# Substitutions in a minibinder against a Geofilum ECF-type sigma factor sensor

The target was the sensor of an ECF-type sigma factor from Geofilum.

Target sequence: MNRFITILLLSVLTQLMIAQDDRSKHDKIEQLKAQKVAFLTEKIGLSSADAQIFWPVYNQYAEKKDSLGEARWRERNQLKEDFDQLSAVEKEKSIDKQIQLKWEEEKMEYDYHKKFKKILSIDQVIKLYDAEHEFKMRLIRQIREIKAEHSGDKGHNRTS

Starting binder sequence: DEAEELLEEFLDNYDYGGDEYVALLMSALEEGLTVEEFADELSSSLSSSGDDDNADDIIEELLEIYEALEEEEEEEE

Predicted starting complex, target first:
Amino acid sequence: MNRFITILLLSVLTQLMIAQDDRSKHDKIEQLKAQKVAFLTEKIGLSSADAQIFWPVYNQYAEKKDSLGEARWRERNQLKEDFDQLSAVEKEKSIDKQIQLKWEEEKMEYDYHKKFKKILSIDQVIKLYDAEHEFKMRLIRQIREIKAEHSGDKGHNRTS
Amino acid sequence: DEAEELLEEFLDNYDYGGDEYVALLMSALEEGLTVEEFADELSSSLSSSGDDDNADDIIEELLEIYEALEEEEEEEE
Repeated sequence: MNRFITILLLSVLTQLMIAQDDRSKHDKIEQLKAQKVAFLTEKIGLSSADAQIFWPVYNQYAEKKDSLGEARWRERNQLKEDFDQLSAVEKEKSIDKQIQLKWEEEKMEYDYHKKFKKILSIDQVIKLYDAEHEFKMRLIRQIREIKAEHSGDKGHNRTS
Repeated sequence: DEAEELLEEFLDNYDYGGDEYVALLMSALEEGLTVEEFADELSSSLSSSGDDDNADDIIEELLEIYEALEEEEEEEE
């Protein structure tokens, strides 16, 4: 009886720990998305009303860009890994698809550039592209600052 | 700076989807995970998010970044 109750409690505790871990990761991702939204909104100089129009379009652009980039990267890696096992027809199909995906990415970027010009002034479009680069550099700096801040607490990690 | 170069290259390849990978990296740094513990975290997180054909390469790249950050700490004295 008590062992059955103990097993049930351990199972519930395990499920709670898994749910906590997943939520913590979700919260961190949402925090990073919020940082990007706030940074770009400020750098572009978006009013609250303009931000409501811009962000759905930007998010759609970003998802499509990443999807095409990931598809092209995956196709390249799969050809590299399987090269000796693929037929000439399969190799041709793979490289043709890689080139087509590259062209589709460039076309998609140009199409969204036209959409951004309909929502933003040209000065704001330029600031958008500059801010995207700056945010990437800011993320790199933030990662290195996290490491530097925790290095003092990590001195004991070298004792083993 | 090897860590900065690896980070920049990684972020160039994963513009939108990189938020998940960056979050995992930042969490590992904040928690003080060893390289081995981070490898376990990455394998668990990327496997549960779907069967990604690129998962092993992504894990290797993130581990290279993590190792480079650890080496910078030791060089700094």

All structures and effects of sequence changes were inferred by computation, not measured.

## Helices 1 and 2 of the binder

In the first step, Asp15Gly/Tyr16Glu/Leu29Ile roughly tied with the starting design on predicted affinity and was not kept. Gly15 gave up a salt bridge to target Lys65. Tyr16 had packed against target Ala62, whereas Glu16 met target Lys36 and hydrogen-bonded to Tyr58, but lay near the like-charged Glu132. Ile29 retained target Ile146 and Lys147 while losing Ile143. Gains and losses may have cancelled.

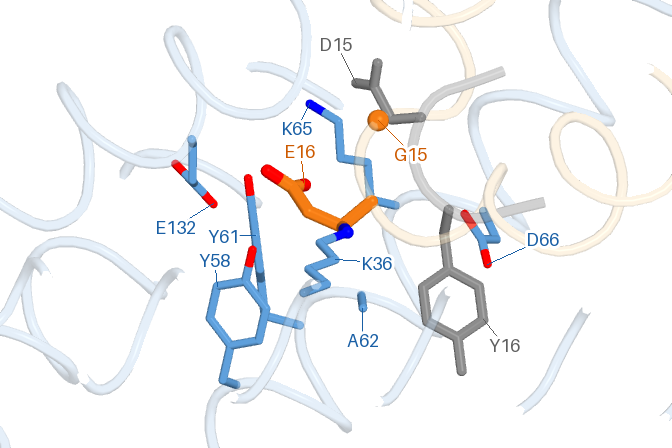
Tyr16Glu and Asp15Gly, with old side chains in gray, new ones in orange and target residues, including Lys36, Tyr58 and Lys65, in blue. In every panel, a dashed line is a polar contact in that particular model; some don't hold up in repeat predictions, and the text doesn't count them.

With Glu4Arg/Leu7Arg applied, contact with the target was expected to weaken sharply. No reliable binding arrangement emerged. In helix 1, Glu4 had paired with target Arg144 and Leu7 had rested on target Ile140 and Ile143, so the arginines probably brought repulsion to one site and charge to a hydrophobic patch at the other.

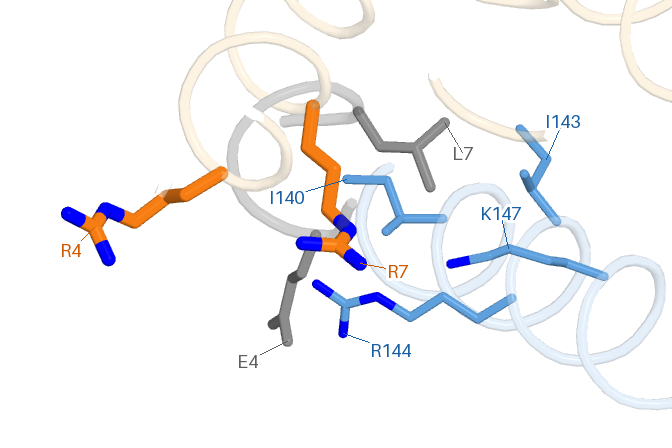
Leu7Arg and Glu4Arg with target Ile140, Ile143 and Arg144.

In this binder, Leu11Arg/Leu24Glu greatly reduced predicted binding, and the complex could not be placed with confidence. Leu11 had lain against target Lys136, Leu139 and Ile140, a partly nonpolar, partly cationic site that would suit arginine poorly. Leu24 had packed on target Lys25, and its replacement may also have contributed.

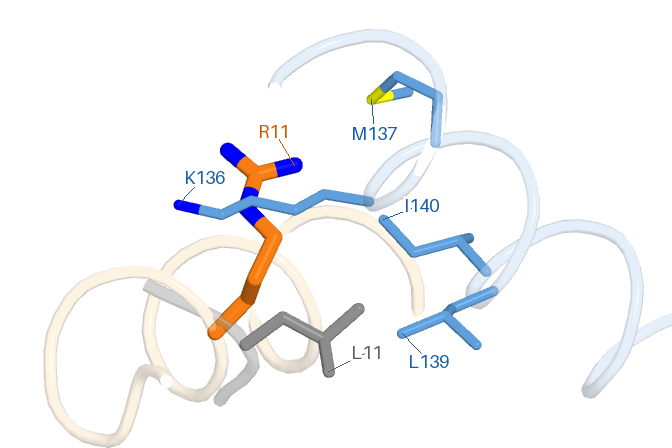
Leu11Arg with target Lys136, Leu139 and Ile140.

Asp15Gly/Glu31Lys left the modelled hold on the target tighter and became the incumbent, the best design so far. At the start of helix 2, Gly15 exchanged the salt bridge to target Lys65 for a backbone hydrogen bond to target Asp66. Lys31 grazed target Asp21, where Glu31 had made no consistent contact. Both substitutions removed negative charge near a target aspartate, a plausible benefit, although Asp15Gly had earlier been part of a tie.

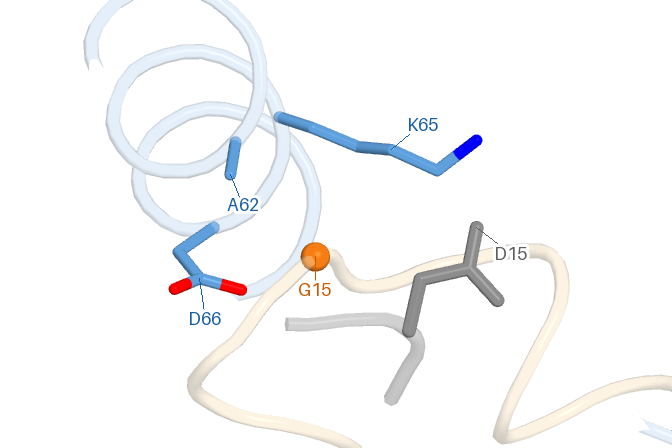
Asp15Gly with target Ala62, Lys65 and Asp66.

## Helix 2 and its surroundings

Predicted binding after Leu29Ile/Leu69Tyr was essentially unchanged, and the incumbent stood. Ile29 settled against target Ile146 and Lys147, firming up marginal contacts at that position. In helix 4, Tyr69 preserved the leucine's packing on target Ile143 and Lys147 and added a backbone hydrogen bond to the latter. The contacts did not explain why this brought no gain.

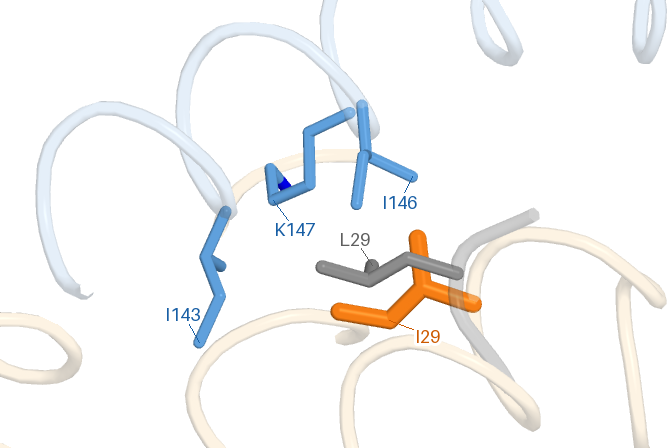
Leu29Ile with target Ile143, Ile146 and Lys147.

Benchmarked against the incumbent, Leu24Tyr/Glu72Gln ranked about equally for predicted binding and was set aside. Position 24 moved its packing from target Lys25 to Ile29. Gln72 lost the salt bridge to target Arg144 and only brushed Lys147. That bridge appeared dispensable, perhaps because binder Glu4 also paired with the arginine.

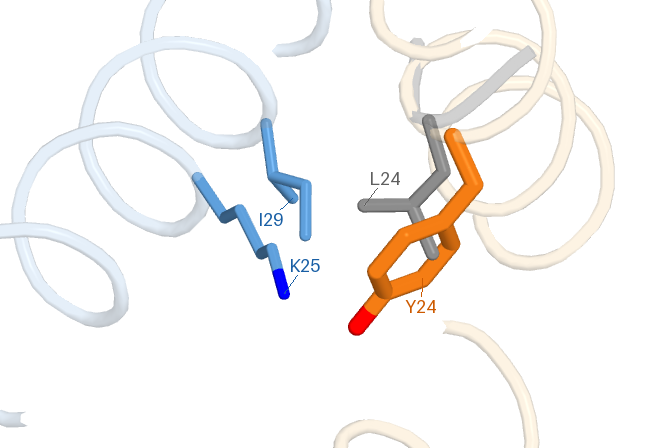
Leu24Tyr with target Lys25 and Ile29.

Asp19Val/Met26Ile effectively tied with the incumbent on modelled affinity and was not adopted. Val19 traded a salt bridge with target Lys36 for packing on Leu32 and Lys33. Met26 had reached target Leu139, Gln142, Ile143 and Ile146, but the shorter Ile26 kept only Ile143. New nonpolar contacts, including binder Ala23 on target Leu32, may have compensated.

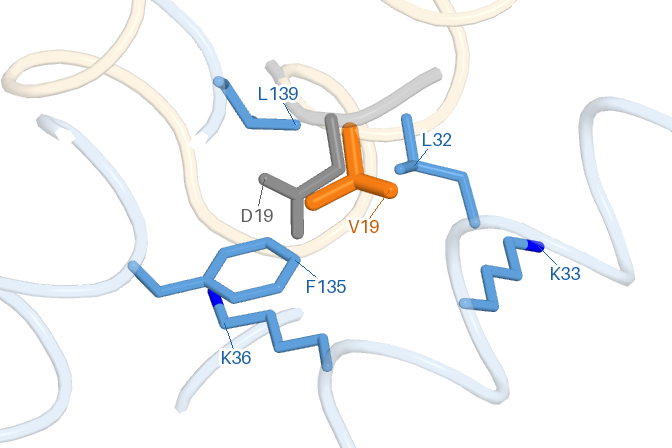
Asp19Val with target Leu32, Lys33 and Lys36.

When Tyr14Arg/Leu25Arg/Glu30His/Glu72Asp was applied, contact was predicted to become far weaker. The variant had no dependable pose. Tyr14, in the loop after helix 1, had packed and hydrogen-bonded around target Gly69, Glu70 and Trp73, and Leu25 had covered target Ile143. Glu30 and Glu72 had formed salt bridges with target Lys28 and Arg144, respectively. Arginine against Ile143 was one plausible cause among several.

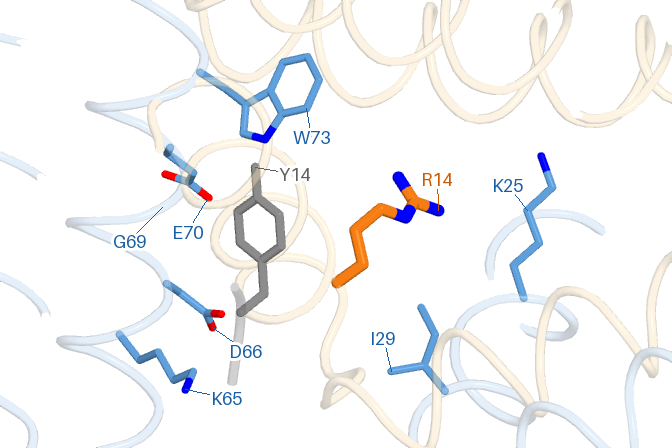
Tyr14Arg, with the variant laid onto the earlier design's pose, near target Gly69, Glu70 and Trp73.

## Helix 1, the adjoining loop and helix 3

Asn13Thr/Gly17Lys/Glu41Asp boosted predicted binding and was carried forward. Thr13 replaced a hydrogen bond to target Arg72 with packing on Gly69. Lys17 kept the backbone hydrogen bond to target Asp66 and added packing on Asp66 and Glu70, with a salt bridge to the latter. In helix 3, Asp41 maintained the bridge to target Lys25. A lysine facing two acidic residues offered a likely explanation, though it was never tested alone.

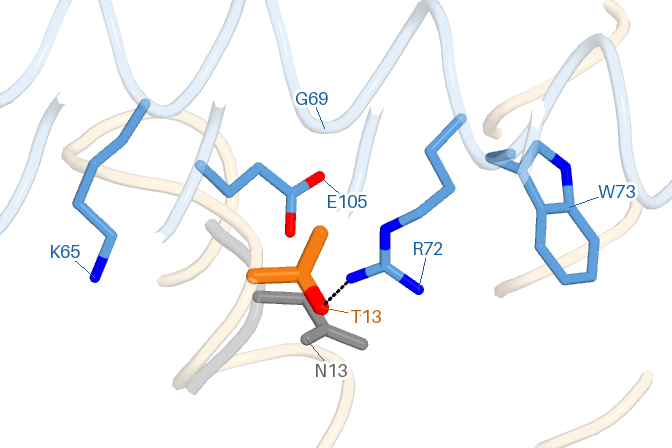
Asn13Thr with target Gly69, Arg72 and Trp73.

Glu9Gln/Leu11Met/Met26Phe left the computed hold looser than the incumbent's. Gln9 lost the salt bridge to target Arg76 that had appeared in the previous step. Met11 touched target Lys136 and Leu139 as leucine had, and Phe26 added target Leu139 to the methionine's partners, Gln142, Ile143 and Ile146. The missing charge pair or a poorer fit of either nonpolar side chain could have been responsible.

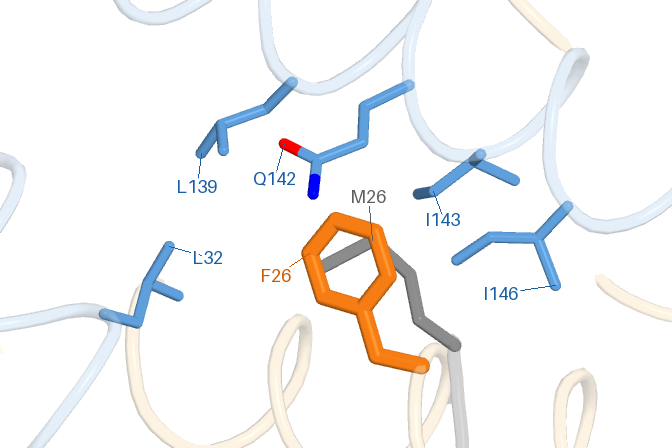
Met26Phe with target Leu139, Gln142, Ile143 and Ile146.

Binding after Glu8Arg/Ser48Val was, by prediction, greatly reduced. Glu8 had packed on target Ile140 and paired with Lys136, and Ser48 in helix 3 had hydrogen-bonded to target Asp22. Neither replacement made a lasting contact. The binder shifted, and its Tyr16 lost target Tyr58 and Asn59. Repulsion between Arg8 and target Lys136 may have helped displace it.

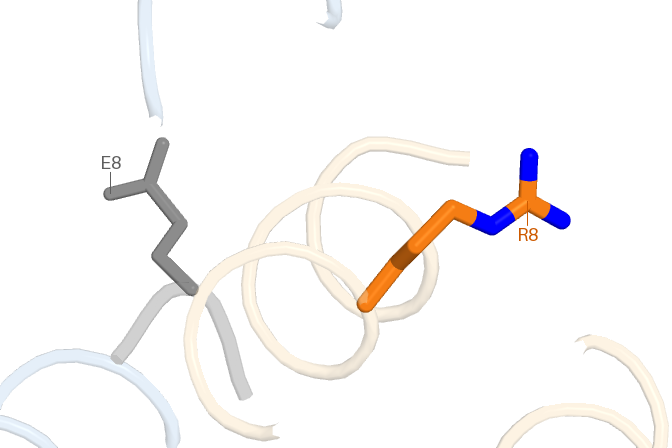
Glu8Arg, with the old binder laid onto the new pose and no target residue close enough to be drawn.

Compared with the incumbent, Thr13Glu/Tyr14Asn/Leu24Asp/Glu61Ser ranked far lower for predicted binding. Glu13 exchanged packing on target Gly69 for a salt bridge to Arg72, while Asn14 met target Trp73 in place of Gly69 and Glu70. The shorter Asp24 and Ser61 scarcely reached their predecessors' partners, target Lys25 and Trp73. The new charge pair apparently could not offset the loss of packing.

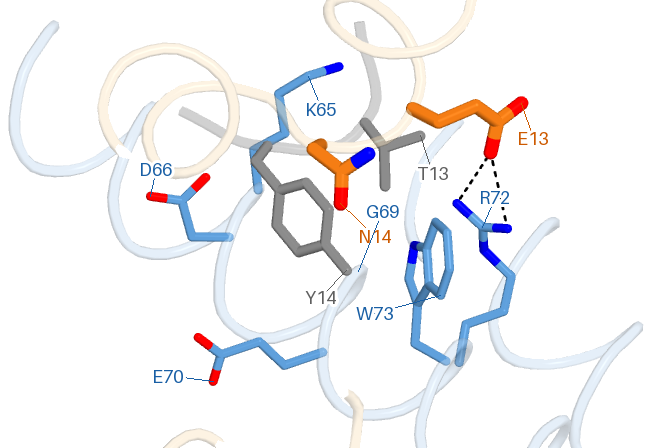
Thr13Glu and Tyr14Asn with target Gly69, Glu70, Arg72 and Trp73.

Against the incumbent, Leu11Phe/Asp41Tyr lost on predicted affinity. Phe11 kept target Lys136 and Leu139 and also reached Ile140, but binder Glu8 lost its own contact with Ile140, suggesting crowding. Tyr41 packed on target Lys25 without the aspartate's salt bridge. Either substitution could have accounted for the decline.

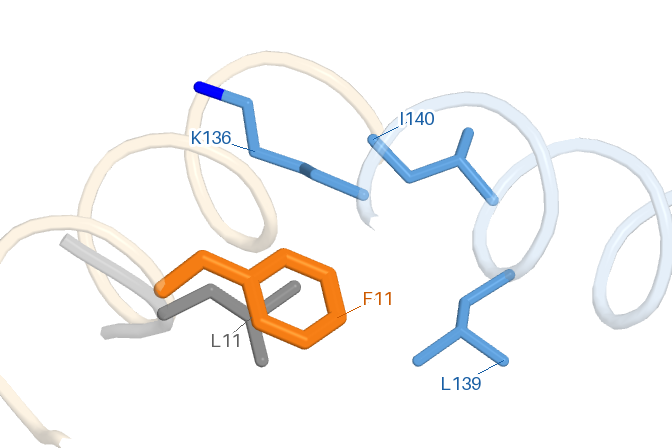
Leu11Phe with target Lys136, Leu139 and Ile140.

## Helix 4 and positions in helices 1 and 2

With Val22Leu/Glu73Tyr, contact was expected to persist largely unchanged, so the incumbent remained. Both larger side chains turned glancing contacts into packing, Leu22 on target Leu139 and Ile143, and Tyr73, late in helix 4, on target Lys147 and Ser151. Binder Glu8 lost its packing on target Lys136, but the contacts otherwise gave little reason for the tie.

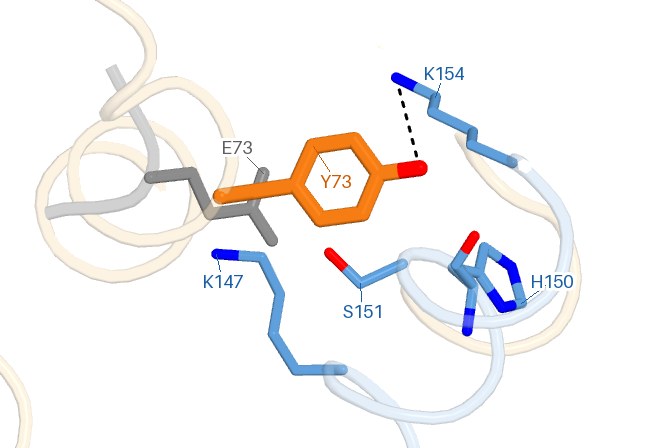
Glu73Tyr with target Lys147, His150 and Ser151.

In this binder, Glu8Met/Glu61Arg increased modelled binding and formed the new incumbent. Met8 gave up the salt bridge to target Lys136 but retained packing on Lys136 and Ile140 and extended it to Met137. Arg61 lay on target Trp73, as the glutamate had. A flexible nonpolar chain probably suited the patch facing position 8, and arginine can interact favorably with an aromatic ring, but the two effects were not separated.

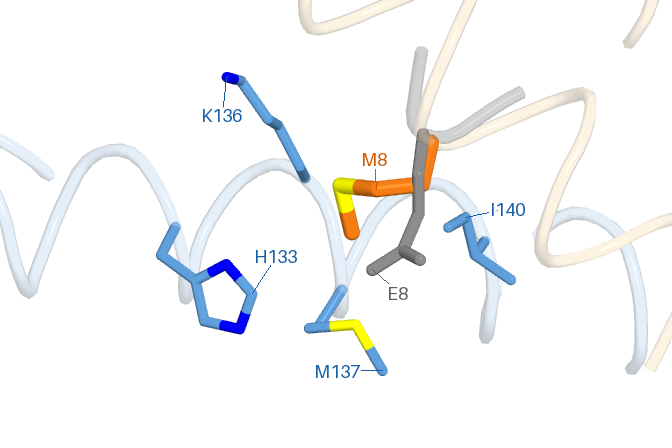
Glu8Met with target Lys136, Met137 and Ile140.

Glu4Asp/Ser27Val/Asp57Ser/Glu67Gln left the predicted hold tighter than the incumbent's and was retained. Asp4 preserved packing on target Ile140 and the salt bridge to Arg144. Val27 packed on target Lys25 and Lys28, where serine had made no stable contact. Ser57 stayed against target Asn77, and position 67 had no steady partner before or after. Valine against the lysines' hydrocarbon stems may have helped, as may the removal of two negative charges.

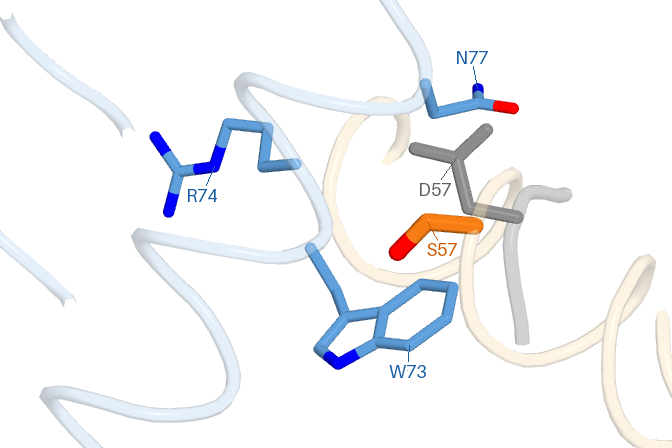
Asp57Ser with target Trp73, Arg74 and Asn77.

## The complete interface

This last variant was the best overall, with a confidently modelled interface and far better predicted binding than the starting design.

Final binder sequence: DEADELLMEFLDTYGYKGDEYVALLMVALEKGLTVEEFADDLSSSLSSSGDDDNADSIIERLLEIYQALEEEEEEEE

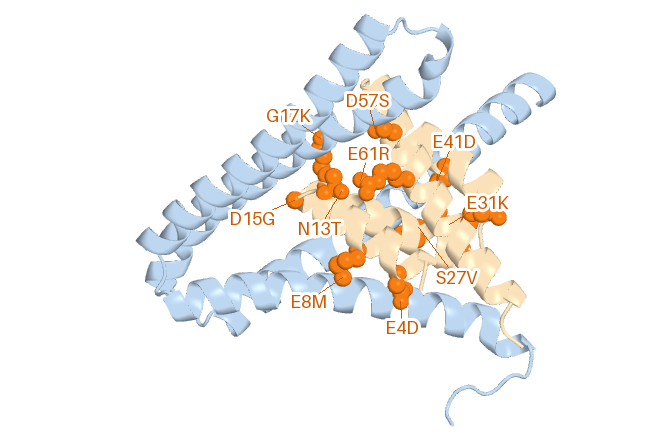
The final complex, with the target in pale blue, the binder in pale orange and side chains that differ from the start as orange spheres.

The predictions favored nonpolar side chains at binder positions 7, 8, 11, 25 and 26, covering the target surface around Met137, Leu139, Ile140, Ile143 and Ile146. Leucine at 11 and methionine at 8 appeared well suited. Across the loop, they favored Thr13 and Tyr14 against target Gly69, followed by Gly15, Tyr16 and Lys17, whose backbones bonded to target Asp66. Binder Leu24 and Val27 supplied packing on target Lys25.

Favored charges complemented the target locally: acidic residues at binder positions 4 and 41 faced target Arg144 and Lys25, while lysines at 17 and 31 faced target Glu70 and Asp21. Binder Arg61 rested on target Trp73.

The predictions disfavored variants with arginine at binder position 4, 7, 8, 11 or 25, a replaced Tyr14, an acidic residue at 24, or phenylalanine at 11 or 26. Extra packing at 22, 29 and 73 brought no evident gain. Because every step combined substitutions, these preferences for individual positions remained inferences.